# Fitting a minibinder to the leucines and charges of BrxF

This site on BrxF, a P-loop-containing protein of the bacterial BREX-3 system, posed a problem of mixed chemistry. Its leucines lay among glutamates and arginines, so a binder had to cover greasy side chains without leaving nearby charges short of water or partners.

The target sequence: MAPPLSNQVAAKIEKARQLYHRLVIVVGPPRSGKTSALRDLHDEHGWPLVNVNLALSEKLLELTAKQRALRVARIVDDIVQDQAGDTVLLDNIEMLFHPELKQDPLRLLQSLSRNRTIVATWRGVQLGSSLTYAAPDHPEFRRFEEPQALIVSSGDVPGSSGATSTQEHSA

The starting minibinder, 71 residues long: MAFIELKSGVSIALVGEDDDSITYLLLFPEGDDDIIKEAKKELERRYNREVTAEPITLNGKKFYELTVKLK

Backbone model:
Amino acid sequence: MAPPLSNQVAAKIEKARQLYHRLVIVVGPPRSGKTSALRDLHDEHGWPLVNVNLALSEKLLELTAKQRALRVARIVDDIVQDQAGDTVLLDNIEMLFHPELKQDPLRLLQSLSRNRTIVATWRGVQLGSSLTYAAPDHPEFRRFEEPQALIVSSGDVPGSSGATSTQEHSA
Amino acid sequence: MAFIELKSGVSIALVGEDDDSITYLLLFPEGDDDIIKEAKKELERRYNREVTAEPITLNGKKFYELTVKLK
């Protein structure tokens, strides 16, 4: 049996500290246990846990759309720099992908990870050497080649083999 | 969408999603309840679900937290 997602992420955090980009991406579909894993790590290790969508919205909602695009990268950097310690857990990063903000979210995360170990949840899929965000028909779909980050998948595709215990009860 | 622009020109922002709910943030519309009703109506239209609104304060600034109930 695979170890709990939080333990898998913790192992990648230790490995990431030796890398140029100290970035760990927890990739998976919505509601696949990514938030719970980060919460468990926060509870166990005391690493700060940031809801990025919430923290950004607090700052961005009072700005015009043009000012949001101009300022978002610095605002994210400030939010992360305000956190104590060497490791920061980032959940709910979907706002960074909004086209109006005109950001490259992977490059932004990589930049943040030069001086700190950064863990980020990511709604998407790892496909070979590619990392995708959202489903292919989603307006915010993006593809990133050869991300310079350690990747942990939050689970299998729903409905694939391996969901045997639930099916045993239905027989 | 991370941001939804209402007809009034005010924006709401997606801030969270779990099995039970989807949460949006609205900058407090200083005594203008029509904006709160507009935001709730737009989210009800998009999700076809009950939406509640609660005032909150974040870092000394007032907002409404709009919750789309999925369960």

None of these binders was made or tested, and every structure and outcome was computed.

Initially, the binder's strands lay against a target helix bearing Leu54, Glu58, Leu61 and Glu62, while its N-terminus reached the target's Met95 and His98. At each step, a script mutated the incumbent, the best design so far.

## Step 1: Asn59 to Ser

With Asn59 changed to Ser, predicted affinity for the target held steady. In this binder loop, Asn had both hydrogen-bonded to the target's Glu58 and rested against it. The shorter Ser kept only the hydrogen bond, suggesting that the extra packing mattered little. The incumbent kept Asn.

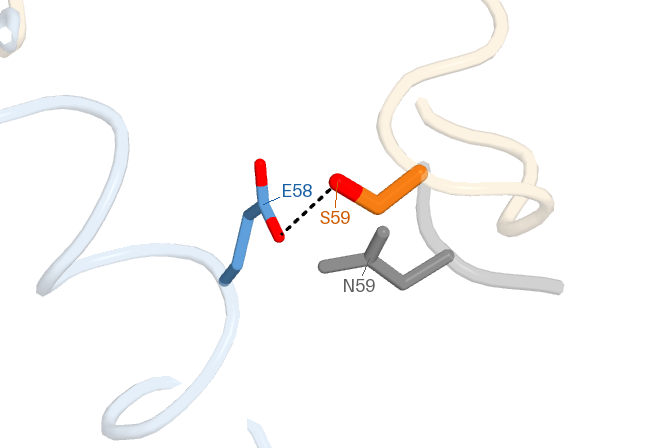
Asn59 to Ser beside the target's Glu58, with the old side chain gray, the new one orange and target residues blue. In every panel, a dashed line is a polar contact in that particular model; some don't hold up in repeat predictions, and the text doesn't count them.

## Step 2: Leu27 to Lys

Mutating Leu27 to Lys strengthened modelled binding. On the binder's third strand, Leu had offered the target's Glu62 only hydrocarbon. Lys preserved that contact and added a salt bridge, probably a better match for an acidic neighbor. Elsewhere, binder Glu17 gained a backbone hydrogen bond to target Arg123. Lys27 was carried forward.

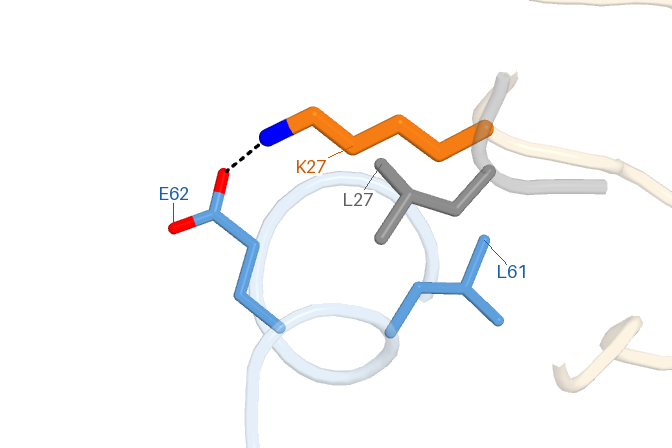
Leu27 to Lys beside the target's Leu61 and Glu62.

## Step 3: Phe3 to Asp, Ala13 to Glu

Where Phe3 became Asp and Ala13 became Glu, expected affinity fell sharply. Phe3, on the first strand, had nestled against the target's Leu60, Leu61, Arg68 and Met95, and Ala13, on the second, against that same Leu61. The variant could not be placed reliably, so its contacts were unknown. Burying two acids against a greasy patch was probably too costly, and both were dropped.

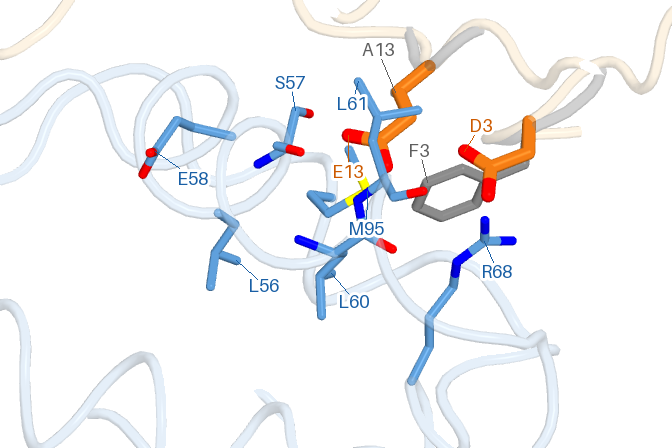
Phe3 to Asp and Ala13 to Glu, laid onto the earlier design's pose near the target's Leu60, Leu61, Arg68 and Met95.

## Step 4: Met1 to His, Asp18 to Leu

The sequence containing Met1 to His and Asp18 to Leu was predicted to bind more loosely. The binder's first residue traded a faint contact with target His98 for one with target Glu140. On the second strand, Asp18 had grazed the target's Arg31, whereas Leu found no lasting partner. Lost charge attraction may explain the decline, and neither mutation was kept.

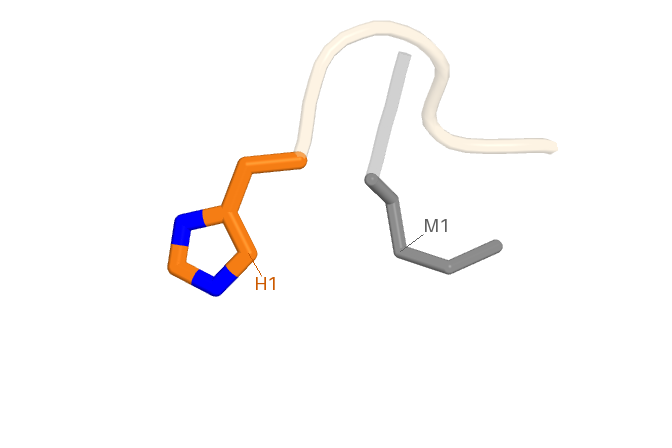
Met1 to His, with no target residue close enough to be drawn.

## Step 5: Gly16 to Tyr, Phe28 to Lys

For Gly16 to Tyr with Phe28 to Lys, the computed call was that binding went up. Tyr16 reached from the second strand to brush the target's Arg31, Asn92 and Arg123, where Gly had made no stable contact. Binder loop position 28 engaged the target neither before nor after. Such light contacts did not clearly explain the gain, but both mutations joined the incumbent.

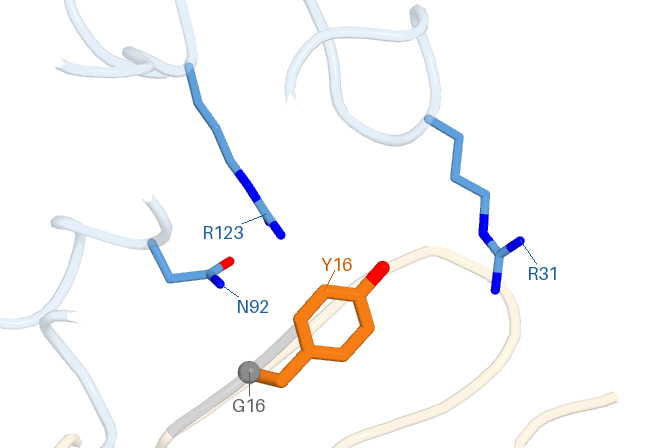
Gly16 to Tyr beside the target's Arg31, Asn92 and Arg123.

## Step 6: Tyr16 to Gly, Ile36 to Glu

The prediction for Tyr16 to Gly with Ile36 to Glu was impaired binding. Removing the ring erased its light contacts, while position 36, in the binder's helix, had no steady target partner as either residue. This hinted that Tyr16 was useful, although Glu36 might instead have disturbed the binder's fold. The incumbent stood.

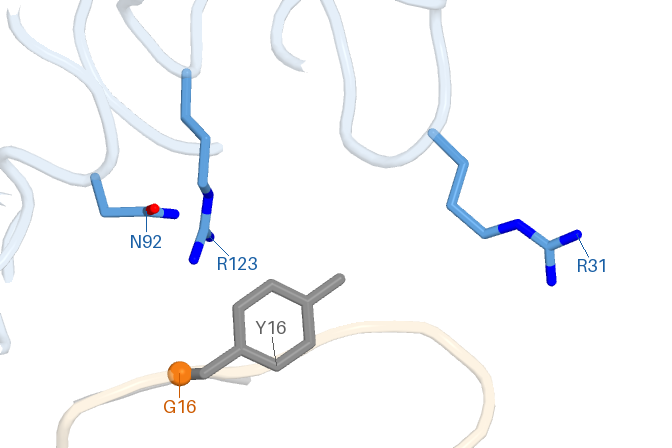
Tyr16 to Gly beside the target's Arg31, Asn92 and Arg123.

## Step 7: Ile12 to Leu, Tyr16 to Gly

Under Ile12 to Leu and Tyr16 to Gly, modelled affinity dropped steeply. The tyrosine's contacts vanished again, and second-strand position 12 lost its slight touch on the target's Leu61. These small losses hardly accounted for so large a fall. Possibly the beta-branched Ile supported the strand better than Leu. The pair was discarded.

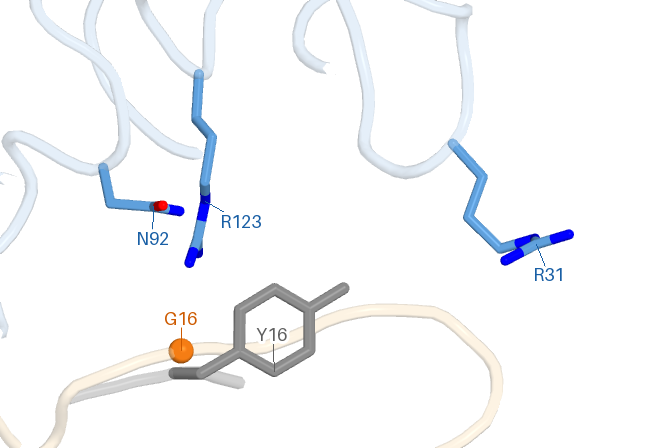
Tyr16 to Gly in this variant, with the target's Arg31, Asn92 and Arg123.

## Step 8: Leu14 to Val, Glu17 to Asn

Changing Leu14 to Val and Glu17 to Asn weakened predicted binding. Both sat on the second strand. Leu14 had skimmed the target's Met95, and Val also brushed its Asn53 and Ser57, while Asn17 retained the backbone hydrogen bond to target Arg123. The contacts offered no clear cause, and the incumbent was unchanged.

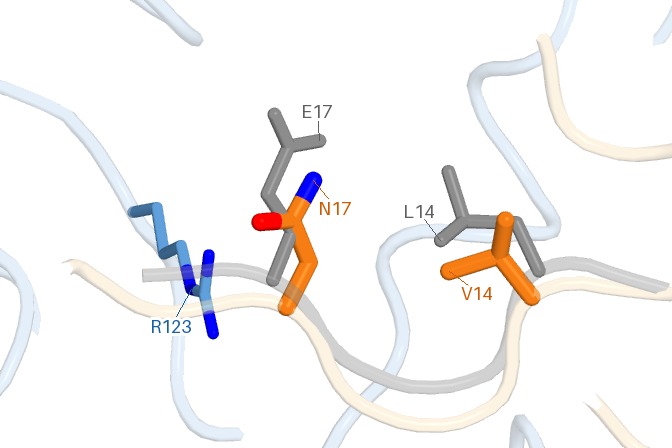
Leu14 to Val and Glu17 to Asn, with the target's Arg123.

## Step 9: Leu58 to Glu, Phe63 to Ala

When the binder's Leu58 became Glu and its Phe63 became Ala, computed affinity plunged. From the fourth and fifth strands, both had pressed against the target's Glu58. No trustworthy pose emerged for the variant, but it plausibly set acid against acid while removing a broad packing surface. Both original residues stayed.

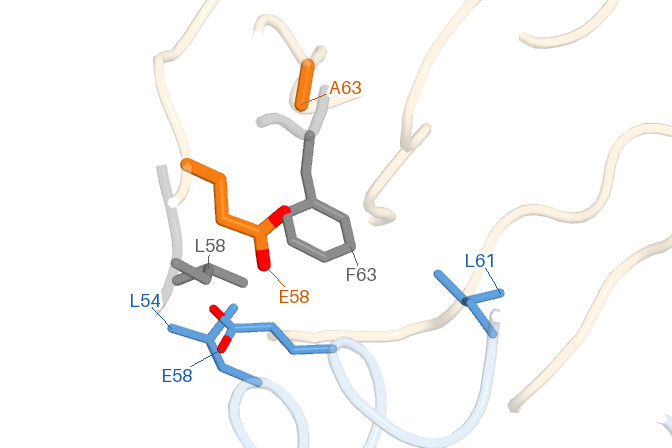
Binder Leu58 to Glu and Phe63 to Ala, with the target's Leu54, Glu58 and Leu61.

## Step 10: Ala2 to Leu, Val15 to Ile

The sequence carrying Ala2 to Leu and Val15 to Ile was expected to bind more tightly. In the N-terminal loop, Leu2 kept alanine's packing and backbone hydrogen bond with target His98 and also reached the target's Met95 and Leu101. On the second strand, Ile15 reproduced valine's contacts with target Asn53 and Leu54. Greater hydrophobic burial was a likely cause, though neither mutation was tried alone. Both were carried forward.

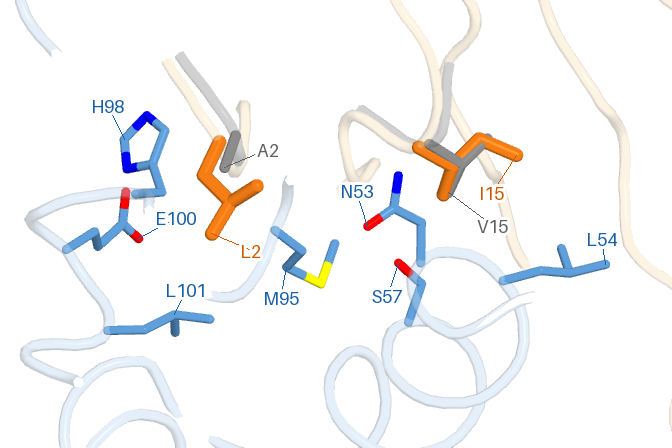
Ala2 to Leu and Val15 to Ile, with the target's Asn53, Leu54, Met95, His98 and Leu101.

## Step 11: Glu17 to Trp, Asn59 to Lys

The call for Glu17 to Trp with Asn59 to Lys was that predicted binding stayed flat. Trp17 kept the backbone hydrogen bond to target Arg123 and leaned on target Glu94. The binder's new Lys replaced a hydrogen bond to target Glu58 with a salt bridge, but approached the target's own Lys59. Attraction and repulsion may have cancelled, and neither mutation was adopted.

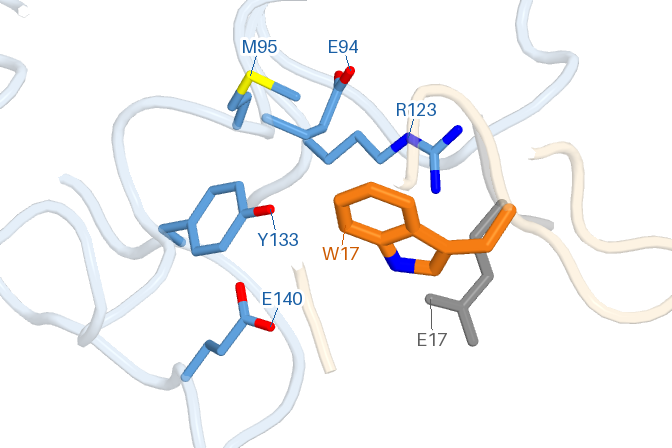
Glu17 to Trp, with the target's Glu94, Met95, Arg123, Tyr133 and Glu140.

## Step 12: Ile15 to Tyr, Lys27 to Phe

Modelling Ile15 to Tyr with Lys27 to Phe gave severely impaired binding. Tyr15 held the same target partners as Ile, but Phe27 gave up the salt bridge and only grazed the target's Leu61 and Glu62. That fitted the value of a positive charge inferred in step 2, although tyrosine's bulk could also have hurt. The incumbent remained.

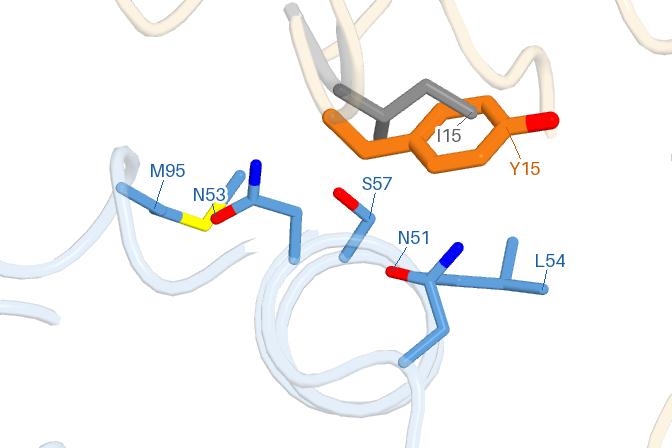
Ile15 to Tyr, with the target's Asn51, Asn53, Leu54, Ser57 and Met95.

## Step 13: Phe3 to Trp, Glu65 to Phe

Under Phe3 to Trp and Glu65 to Phe, expected affinity went far down. Trp3 added target Met95 and His98 to phenylalanine's contacts, and fifth-strand Phe65 settled on target Leu54, which Glu had scarcely reached. However, binder Leu2 lost its packing on target His98 and Leu101, as did binder Ala13 on target Leu61. The larger ring may have crowded out its neighbors. Neither mutation survived.

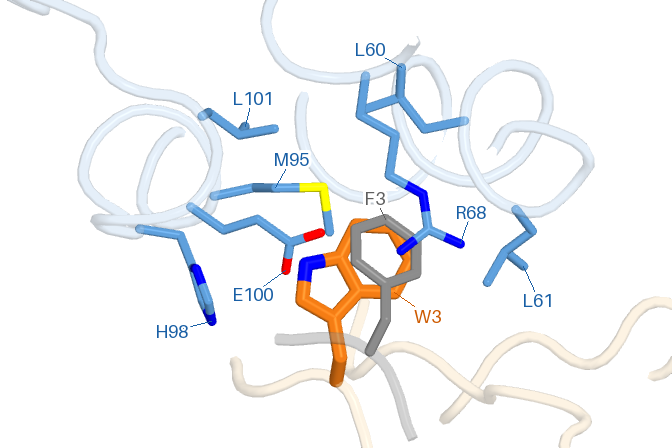
Phe3 to Trp, with the target's Leu60, Leu61, Arg68, Met95, His98 and Leu101.

## Step 14: Phe3 to Glu, Ile12 to Val

Together, Phe3 to Glu and Ile12 to Val greatly weakened computed binding. Glu3 formed a salt bridge with the target's Arg68 but abandoned its Leu60 and Leu61, and Val12 lost touch with that Leu61 too. Backbone hydrogen bonds to target Asn53 and Arg123 also disappeared. Charge pairing apparently could not replace the hydrophobic fit, and the variant was set aside.

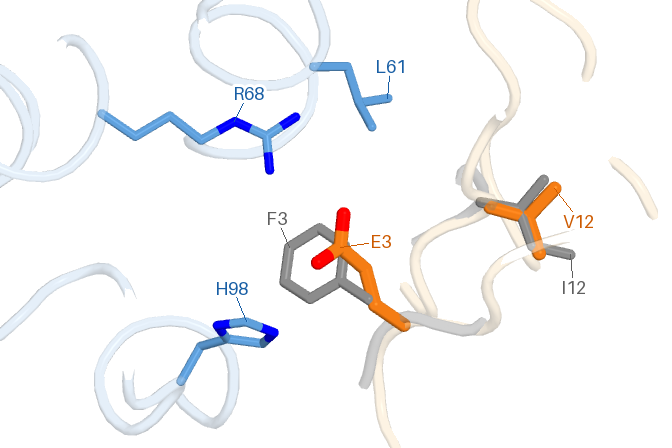
Phe3 to Glu and Ile12 to Val, with the old binder laid onto the new pose near the target's Leu61, Arg68 and His98.

## Step 15: Met1 to Ser

Where Met1 became Ser, predicted affinity was preserved. Met had only brushed the target's His98, and Ser lightly touched its His98 and Glu100, suggesting that this terminal side chain contributed little. The incumbent kept Met.

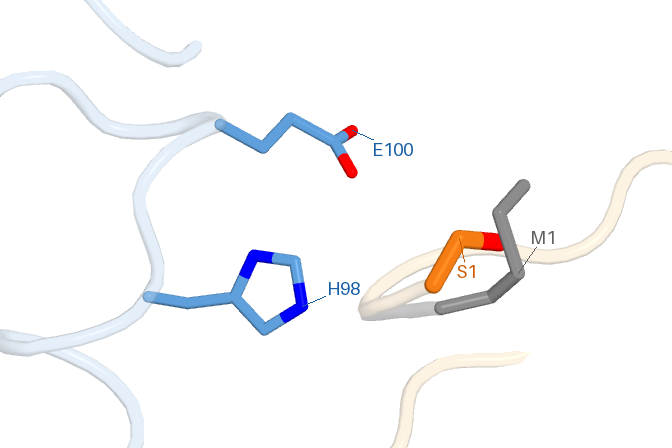
Met1 to Ser beside the target's His98 and Glu100.

## The final design

The best design came from step 10 and was predicted to bind far better than the start, with a confidently modelled interface. It carried Ala2 to Leu, Val15 to Ile, Gly16 to Tyr, Leu27 to Lys and Phe28 to Lys.

Its sequence: MLFIELKSGVSIALIYEDDDSITYLLKKPEGDDDIIKEAKKELERRYNREVTAEPITLNGKKFYELTVKLK

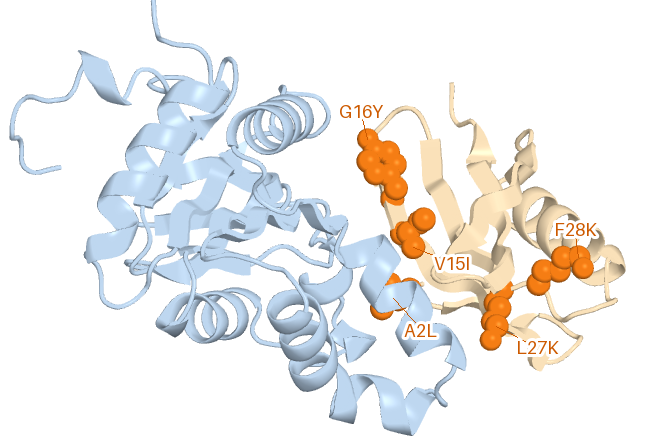
The final complex, with the target pale blue, the binder pale orange and side chains that differ from the start as orange spheres.

## What this target wants from a binder

The predictions favored closely fitted hydrophobic side chains: binder Leu2 against target Met95, His98 and Leu101, and binder Phe3, Ala13, Ile15 and Leu25 over the target's Leu54, Leu60 and Leu61. Binder Leu58 and Phe63 supplied packing around target Glu58.

Around that core, they favored complementary charges. The clearest case was binder Lys27 opposite target Glu62, the only gain traced to a single mutation. In the final model, binder Asp18 and Asp20 also paired with target Arg31, while binder positions 15 and 17 made backbone hydrogen bonds to target Asn53 and Arg123.

The cautions all came from paired mutations, so individual blame remained uncertain. The predictions disfavored acids at binder positions 3, 13 and 58, bulkier rings at 3 and 15, and the loss of Ile12, Tyr16, Asp18, Lys27 or Phe63. Added bulk seemed most useful where it reached fresh surface without displacing its neighbors.